# A helical minibinder against Paenibacillus FliT

An arginine stood out on this face of the Paenibacillus flagellar protein FliT, a positive charge beside a strip of leucines, isoleucines and methionine. The starting design, a 64-residue minibinder of three helices, laid its second helix along that strip.

Target sequence: MDNYIEQLEKLTNLFMDSIEICSYEEVEEFITKRQSIVDFINMELQNKDVSTEDQKDRIKRVLGLDPVILKKMESLRLEAQEWLYNRRQAATQRSAYESNLSPGSILMDRRK

Starting binder: MSLFEAAAASGDGGGEESYPIVLIIAFLQAILSLLRMFPDDPEAREEARRLRRLAERYRRELRQ

The two are predicted to dock like this:
Amino acid sequence: MDNYIEQLEKLTNLFMDSIEICSYEEVEEFITKRQSIVDFINMELQNKDVSTEDQKDRIKRVLGLDPVILKKMESLRLEAQEWLYNRRQAATQRSAYESNLSPGSILMDRRK
Amino acid sequence: MSLFEAAAASGDGGGEESYPIVLIIAFLQAILSLLRMFPDDPEAREEARRLRRLAERYRRELRQ
Repeated sequence: MDNYIEQLEKLTNLFMDSIEICSYEEVEEFITKRQSIVDFINMELQNKDVSTEDQKDRIKRVLGLDPVILKKMESLRLEAQEWLYNRRQAATQRSAYESNLSPGSILMDRRK
Repeated sequence: MSLFEAAAASGDGGGEESYPIVLIIAFLQAILSLLRMFPDDPEAREEARRLRRLAERYRRELRQ
């Protein structure tokens, strides 16, 4: 039990140290490693390992960081959506330009 | 910028926006499993309820 809690703490604290500049791939790696550690913790709890108050306090402290981590994941999701939207807009504008061959008929001048 | 291009290339054709949502749901489920260690803590129970509702919202978004 203590070994997995230590791994969870070290993984999470290292991620927090670089969270401001972390990439989407680094978040994916963090989540994958964390799920594995959490699965091992749950397996030990099912095998009648009794958690101590120290173990519970350490896990609760790690859980206290999760709102910041969630906020970062949501920020990266929004960035990915904006990137995809802009790429689709560029492709749509190119297709309409190439197929129409009538630039003057574009509805862009409705701003009068 | 280039990292979002790599993420888009690694996703399924119709699920490019959904892969970040899948990661968020997985993260929330891991938190929920750890919160089970605190069955007698009212704050942990309230947080678990909040996170379950949030995960359900993300699952509905994933299906759209």

All structures and changes in binding described here came from prediction, with nothing measured. Each round altered the best design so far, the parent sequence, and was compared with it. Substitutions always refer to the binder.

## Round 1: F27L/M37I

F27L/M37I ranked lower than the parent sequence. F27, midway along helix 2, had lain against the target's I31, R34, D66, I69, L70 and M73; the smaller leucine reached only I69, L70 and M73. Binder I37 kept methionine's contacts with target L45 and I59. Thinner packing may have mattered, but neither substitution was tested alone.

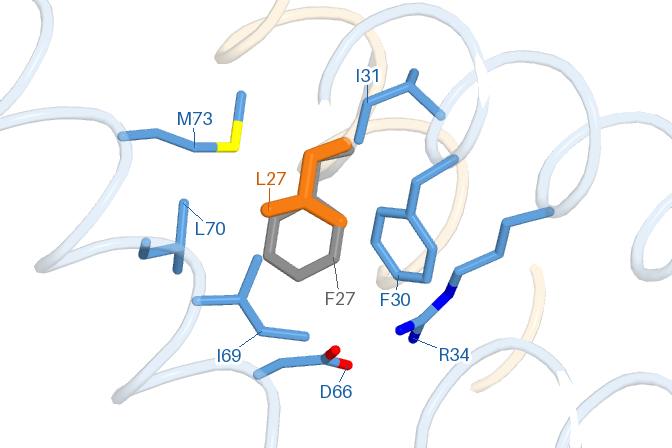
F27L, with the old side chain in gray, the new one in orange, and target residues including I31, R34, L70 and M73 in blue. In every panel, a dashed line is a polar contact in that particular model; the text follows the consensus of the predictions, so the two can differ.

## Round 2: I24K/F27W

I24K/F27W brought a large predicted loss, and the binder could no longer be placed reliably. Its I24 had rested on target M73 and E74, one turn from F27. A charge beside a bulkier ring may have been more than this largely nonpolar patch could accommodate.

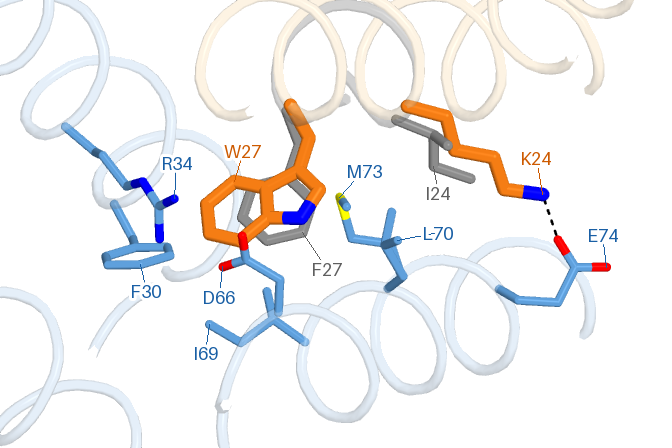
F27W and I24K, with target R34, L70, M73 and E74.

## Round 3: G13P/I31Q

G13P/I31Q ranked higher and became the parent sequence. Binder I31 had touched target D66, and glutamine extended to L63 as well. A polar amide plausibly suited an aspartate neighbor better than a hydrocarbon did. Position 13 made no lasting contact either way, although proline could have helped by stiffening its loop.

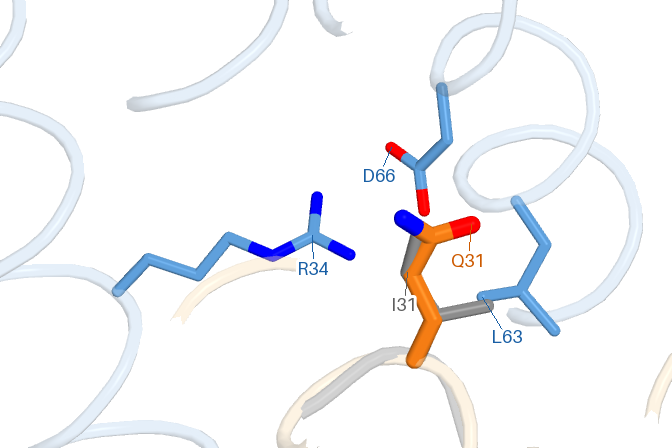
I31Q, with target R34, L63 and D66.

## Round 4: I24D/F27K/R36E

With I24D/F27K/R36E the design ranked far lower, and no dependable binding geometry emerged. Binder R36 had lacked a stable partner, whereas I24 and F27 had covered the surface around target M73. Charging both probably demanded too much loss of water on binding.

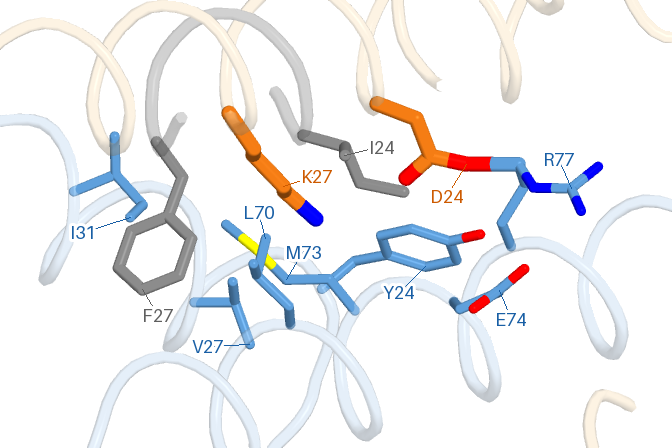
F27K and I24D, with target I31, L70, M73, E74 and R77.

## Round 5: I21L/L35A/E61R

The outcome for I21L/L35A/E61R was a predicted loss. Binder L21 still leaned on target R77, but alanine at 35 only grazed L63, which leucine had covered. On helix 3, E61 had paired with target R77; arginine paired with E74 instead, leaving its positive charge near R77. Repulsion and poorer packing may have outweighed new hydrogen bonds from binder Q31 to target R34 and D66.

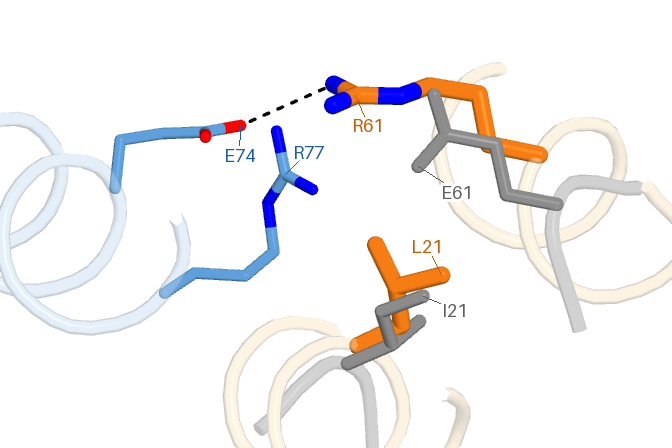
E61R and I21L, with target E74 and R77.

## Round 6: F4Q/L28A/L35A

F4Q/L28A/L35A ranked far lower. On helix 1, glutamine gave up F4's contacts with target Y24 and A80. On helix 2, the alanines withdrew from target L70 and almost entirely from L63. Stripping hydrophobic surface from several places at once was the likely cause.

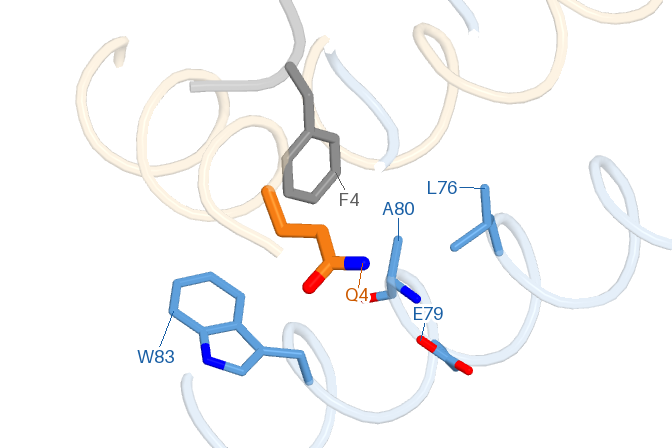
F4Q, with the old binder laid onto the new pose, beside target L76, E79, A80 and W83.

## Round 7: F27D/R36M/L54A

A predicted loss followed F27D/R36M/L54A. Binder D27 formed a salt bridge with target R34, but sat near the like-charged D66 and lost the ring's contacts with I69 and L70. Position 36 remained unengaged, and L54A removed a glancing contact with target L70. The salt bridge apparently could not compensate.

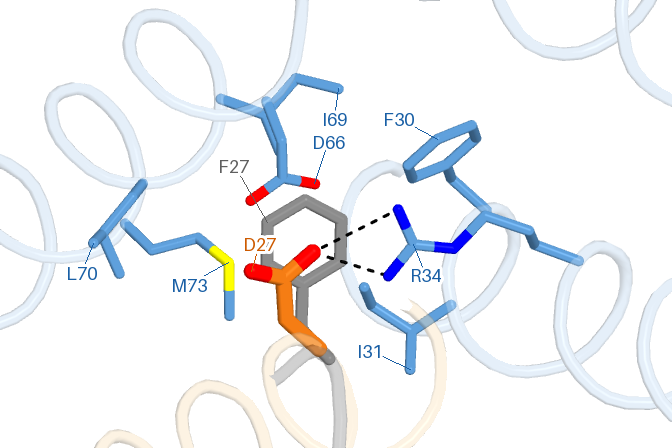
F27D, with target I31, R34, D66, I69, L70 and M73.

## Round 8: L54F/Y58F

L54F/Y58F, both on helix 3, ranked lower. Binder F54 settled against target L70, which leucine had only brushed. F58 stayed beside target E74 but lacked the hydroxyl through which tyrosine had hydrogen-bonded to it. That bond may have been worth more than the added packing.

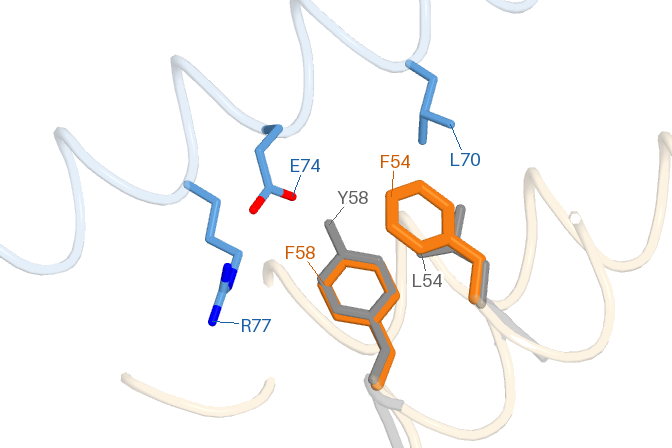
Y58F and L54F, with target L70, E74 and R77.

## Round 9: E17R/L34E

E17R/L34E also fell below the parent sequence in rank. Reversing the charge at binder 17 broke a salt bridge with target R88. Binder L34 had nestled among target V38, I41 and L63; glutamate lost I41 and paired with R34, but came close to D66. As in round 7, an acid drawn to the arginine also met its acidic neighbor.

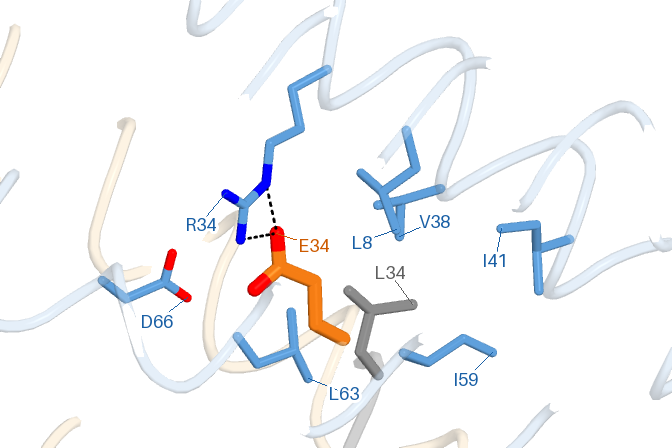
L34E, with target R34, V38, I41, L63 and D66.

## Round 10: P20F/F27L/Y58Q

P20F/F27L/Y58Q produced a large predicted loss. Binder F20 added target L76 and A80 to proline's contacts with Y24 and R77. However, L27 fell short of target R34 and D66, Q58 lost the hydrogen bond to E74, and binder E17 parted from target R88. These losses, or a poor fit of the new ring, could have been responsible.

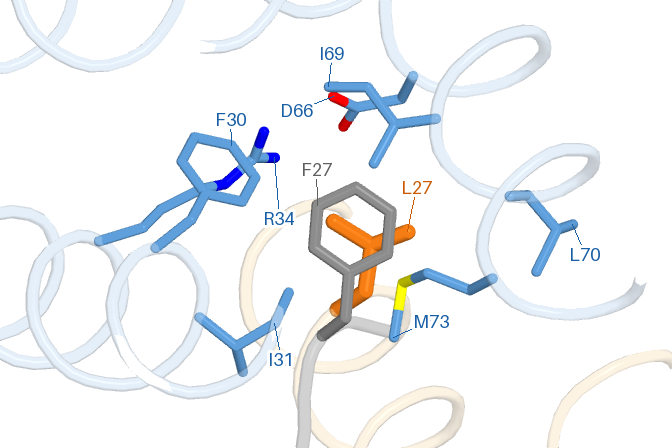
F27L, with target I31, R34, D66, I69, L70 and M73.

## Round 11: E16Y/A30S/S33Q

E16Y/A30S/S33Q gave a predicted gain and was carried forward. Binder Y16 lay against target W83 and L84, giving up glutamate's salt bridge with R87. Where alanine had made only glancing contacts, binder S30 hydrogen-bonded to target R34. The longer Q33 exchanged serine's bond to target N42 for bonds to Q35 and D39, and rested on V38. Neutral polar groups seemed to suit this mixed-charge edge, though no substitution could be credited individually.

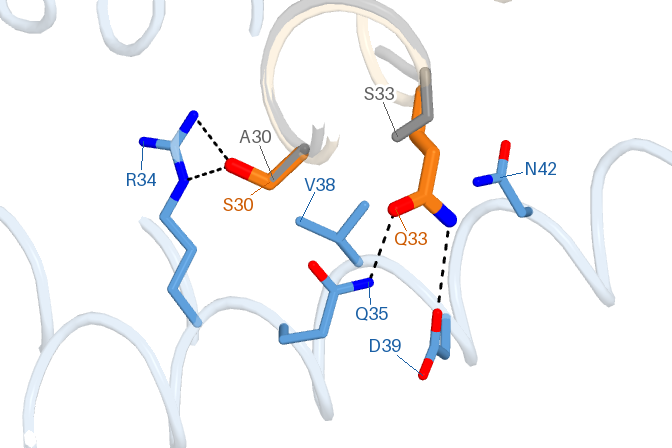
S33Q and A30S, with target R34, Q35, V38, D39 and N42.

## Round 12: F4R/S30F/L34I

The F4R/S30F/L34I design ranked far lower. Binder R4 left target Y24, and the new ring at 30 lay on Q35 with no hydrogen bond to R34. Isoleucine at 34 kept target V38 and L63 but missed L8, I41 and I59, suggesting that shape mattered there as well as hydrophobicity.

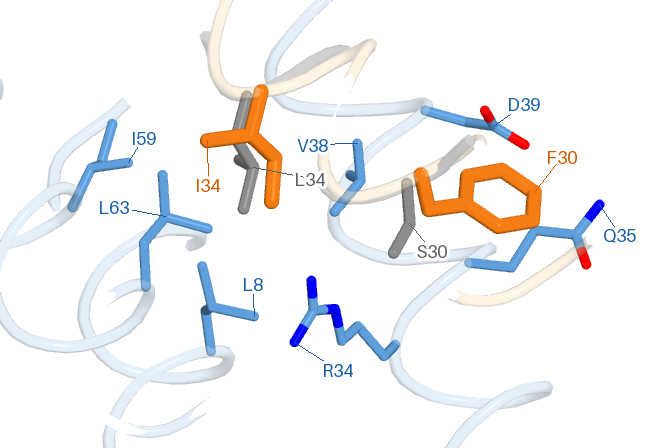
L34I and S30F, with target L8, R34, Q35, V38, I59 and L63.

## Round 13: P13W/A26L

P13W/A26L left the ranking essentially unchanged, and the parent sequence stayed. In the binder's loop, tryptophan lay on target W83 and L84, where proline had just grazed L84. Binder L26, like alanine, only skimmed target I31 and Q35. Extra bulk at these margins brought no evident benefit.

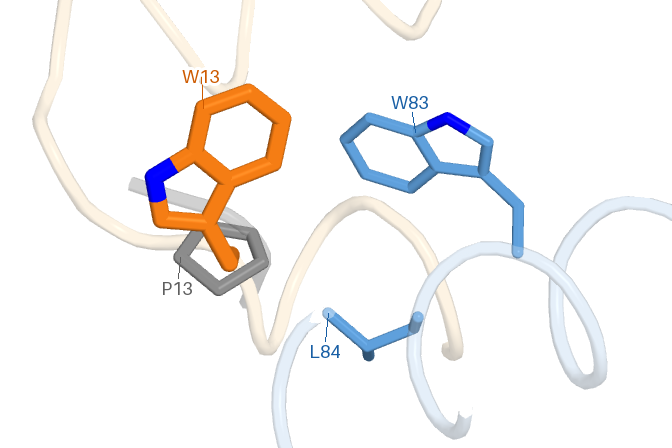
P13W, with target W83 and L84.

## Round 14: Y19V/P20M/M37F

Y19V/P20M/M37F ranked higher and became the parent sequence. Binder V19 lost a backbone hydrogen bond with target Y24, but M20 retained Y24 and R77 while adding M73 and L76. Flexible methionine may have fitted better than proline or round 10's phenylalanine. Binder F37 kept target L45 and I59, trading Q55 and K56 for the more hydrophobic set of M1, I41 and S51.

Elsewhere, binder S2 and L3 hydrogen-bonded to target E28, while Y16 left W83 and L84. Better packing at both ends of helix 2 was a plausible explanation, though the contributions were not separated.

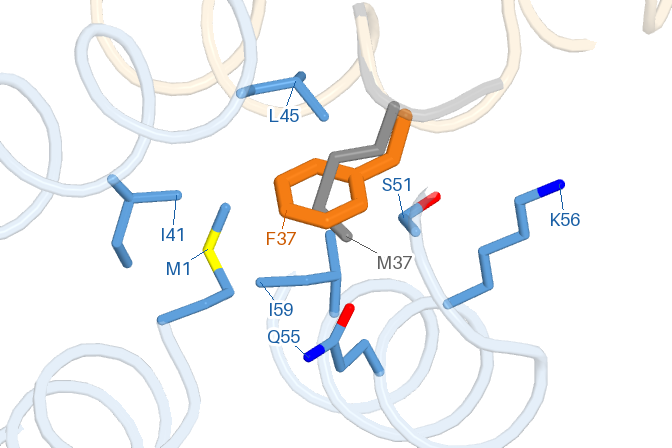
M37F, with target M1, I41, L45, S51 and I59.

## Round 15: S2T/F27L/R53E

S2T/F27L/R53E showed no clear predicted gain or loss and was not kept. Binder T2 touched target E28 without serine's hydrogen bond, but the backbone of F4 supplied one. Position 53 remained uninvolved. This time L27 held all of phenylalanine's partners except target D66, suggesting that leucine could serve in the right background.

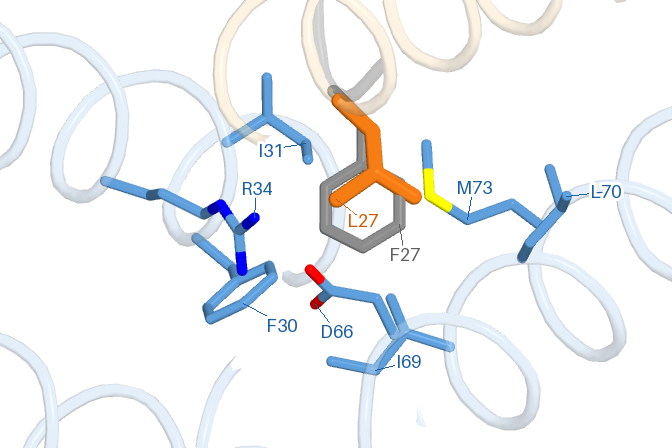
F27L, with target I31, R34, D66, I69, L70 and M73.

## Round 16: S2T/R63A

S2T/R63A ranked about level with the parent sequence, which was retained. Binder T2 scarcely reached target E28, and the F4 backbone again bonded to it, perhaps making up the difference. Neither arginine nor alanine at binder 63 engaged the target consistently.

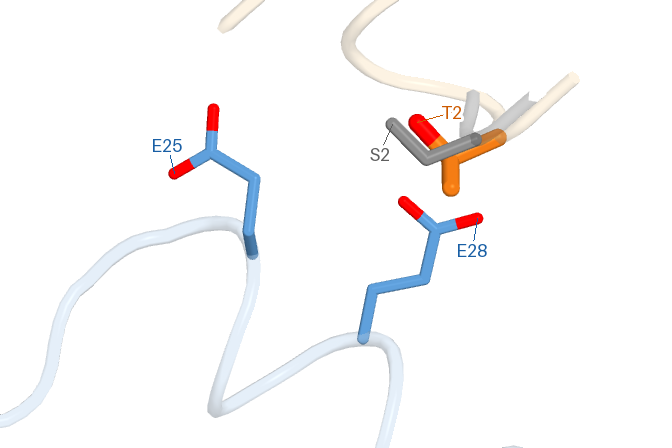
S2T, with target E25 and E28.

## The final design

The best design came from round 14 and carried G13P/E16Y/Y19V/P20M/A30S/I31Q/S33Q/M37F. It ranked far higher than the start, with a confidently predicted interface.

Final binder: MSLFEAAAASGDPGGYESVMIVLIIAFLQSQLQLLRFFPDDPEAREEARRLRRLAERYRRELRQ

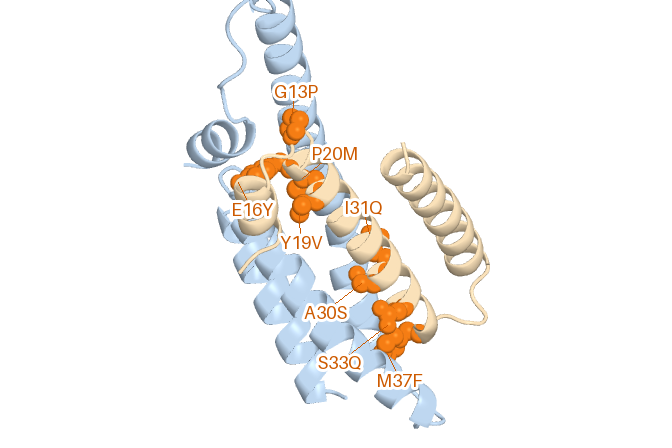
The final complex, with the target in pale blue, the binder in pale orange, and side chains that differ from the start as orange spheres.

## What FliT wants from a binder

The predictions favored a helix with a continuous hydrophobic face. Binder M20, I24, F27 and L28 covered the stretch around target L70, M73 and L76, with leucine sometimes tolerated at 27. L34, L35, F37 and F38 continued that face across target V38, L45, I59 and L63, while F4 on helix 1 rested on Y24.

Along the edges, the favored designs placed neutral polar side chains: binder S30 at target R34, Q31 beside D66, Q33 at D39 and Y58 at E74. Acidic binder residues at 17 and 61 complemented target R77.

The predictions went against designs with charges at binder 24, 27 or 34, alanines at 28 or 35, polar replacements for F4, or a reversed charge at 17 or 61. Losing the Y58 hydroxyl also accompanied lower ranks. Since substitutions always came in groups, these preferences were inferred from combinations.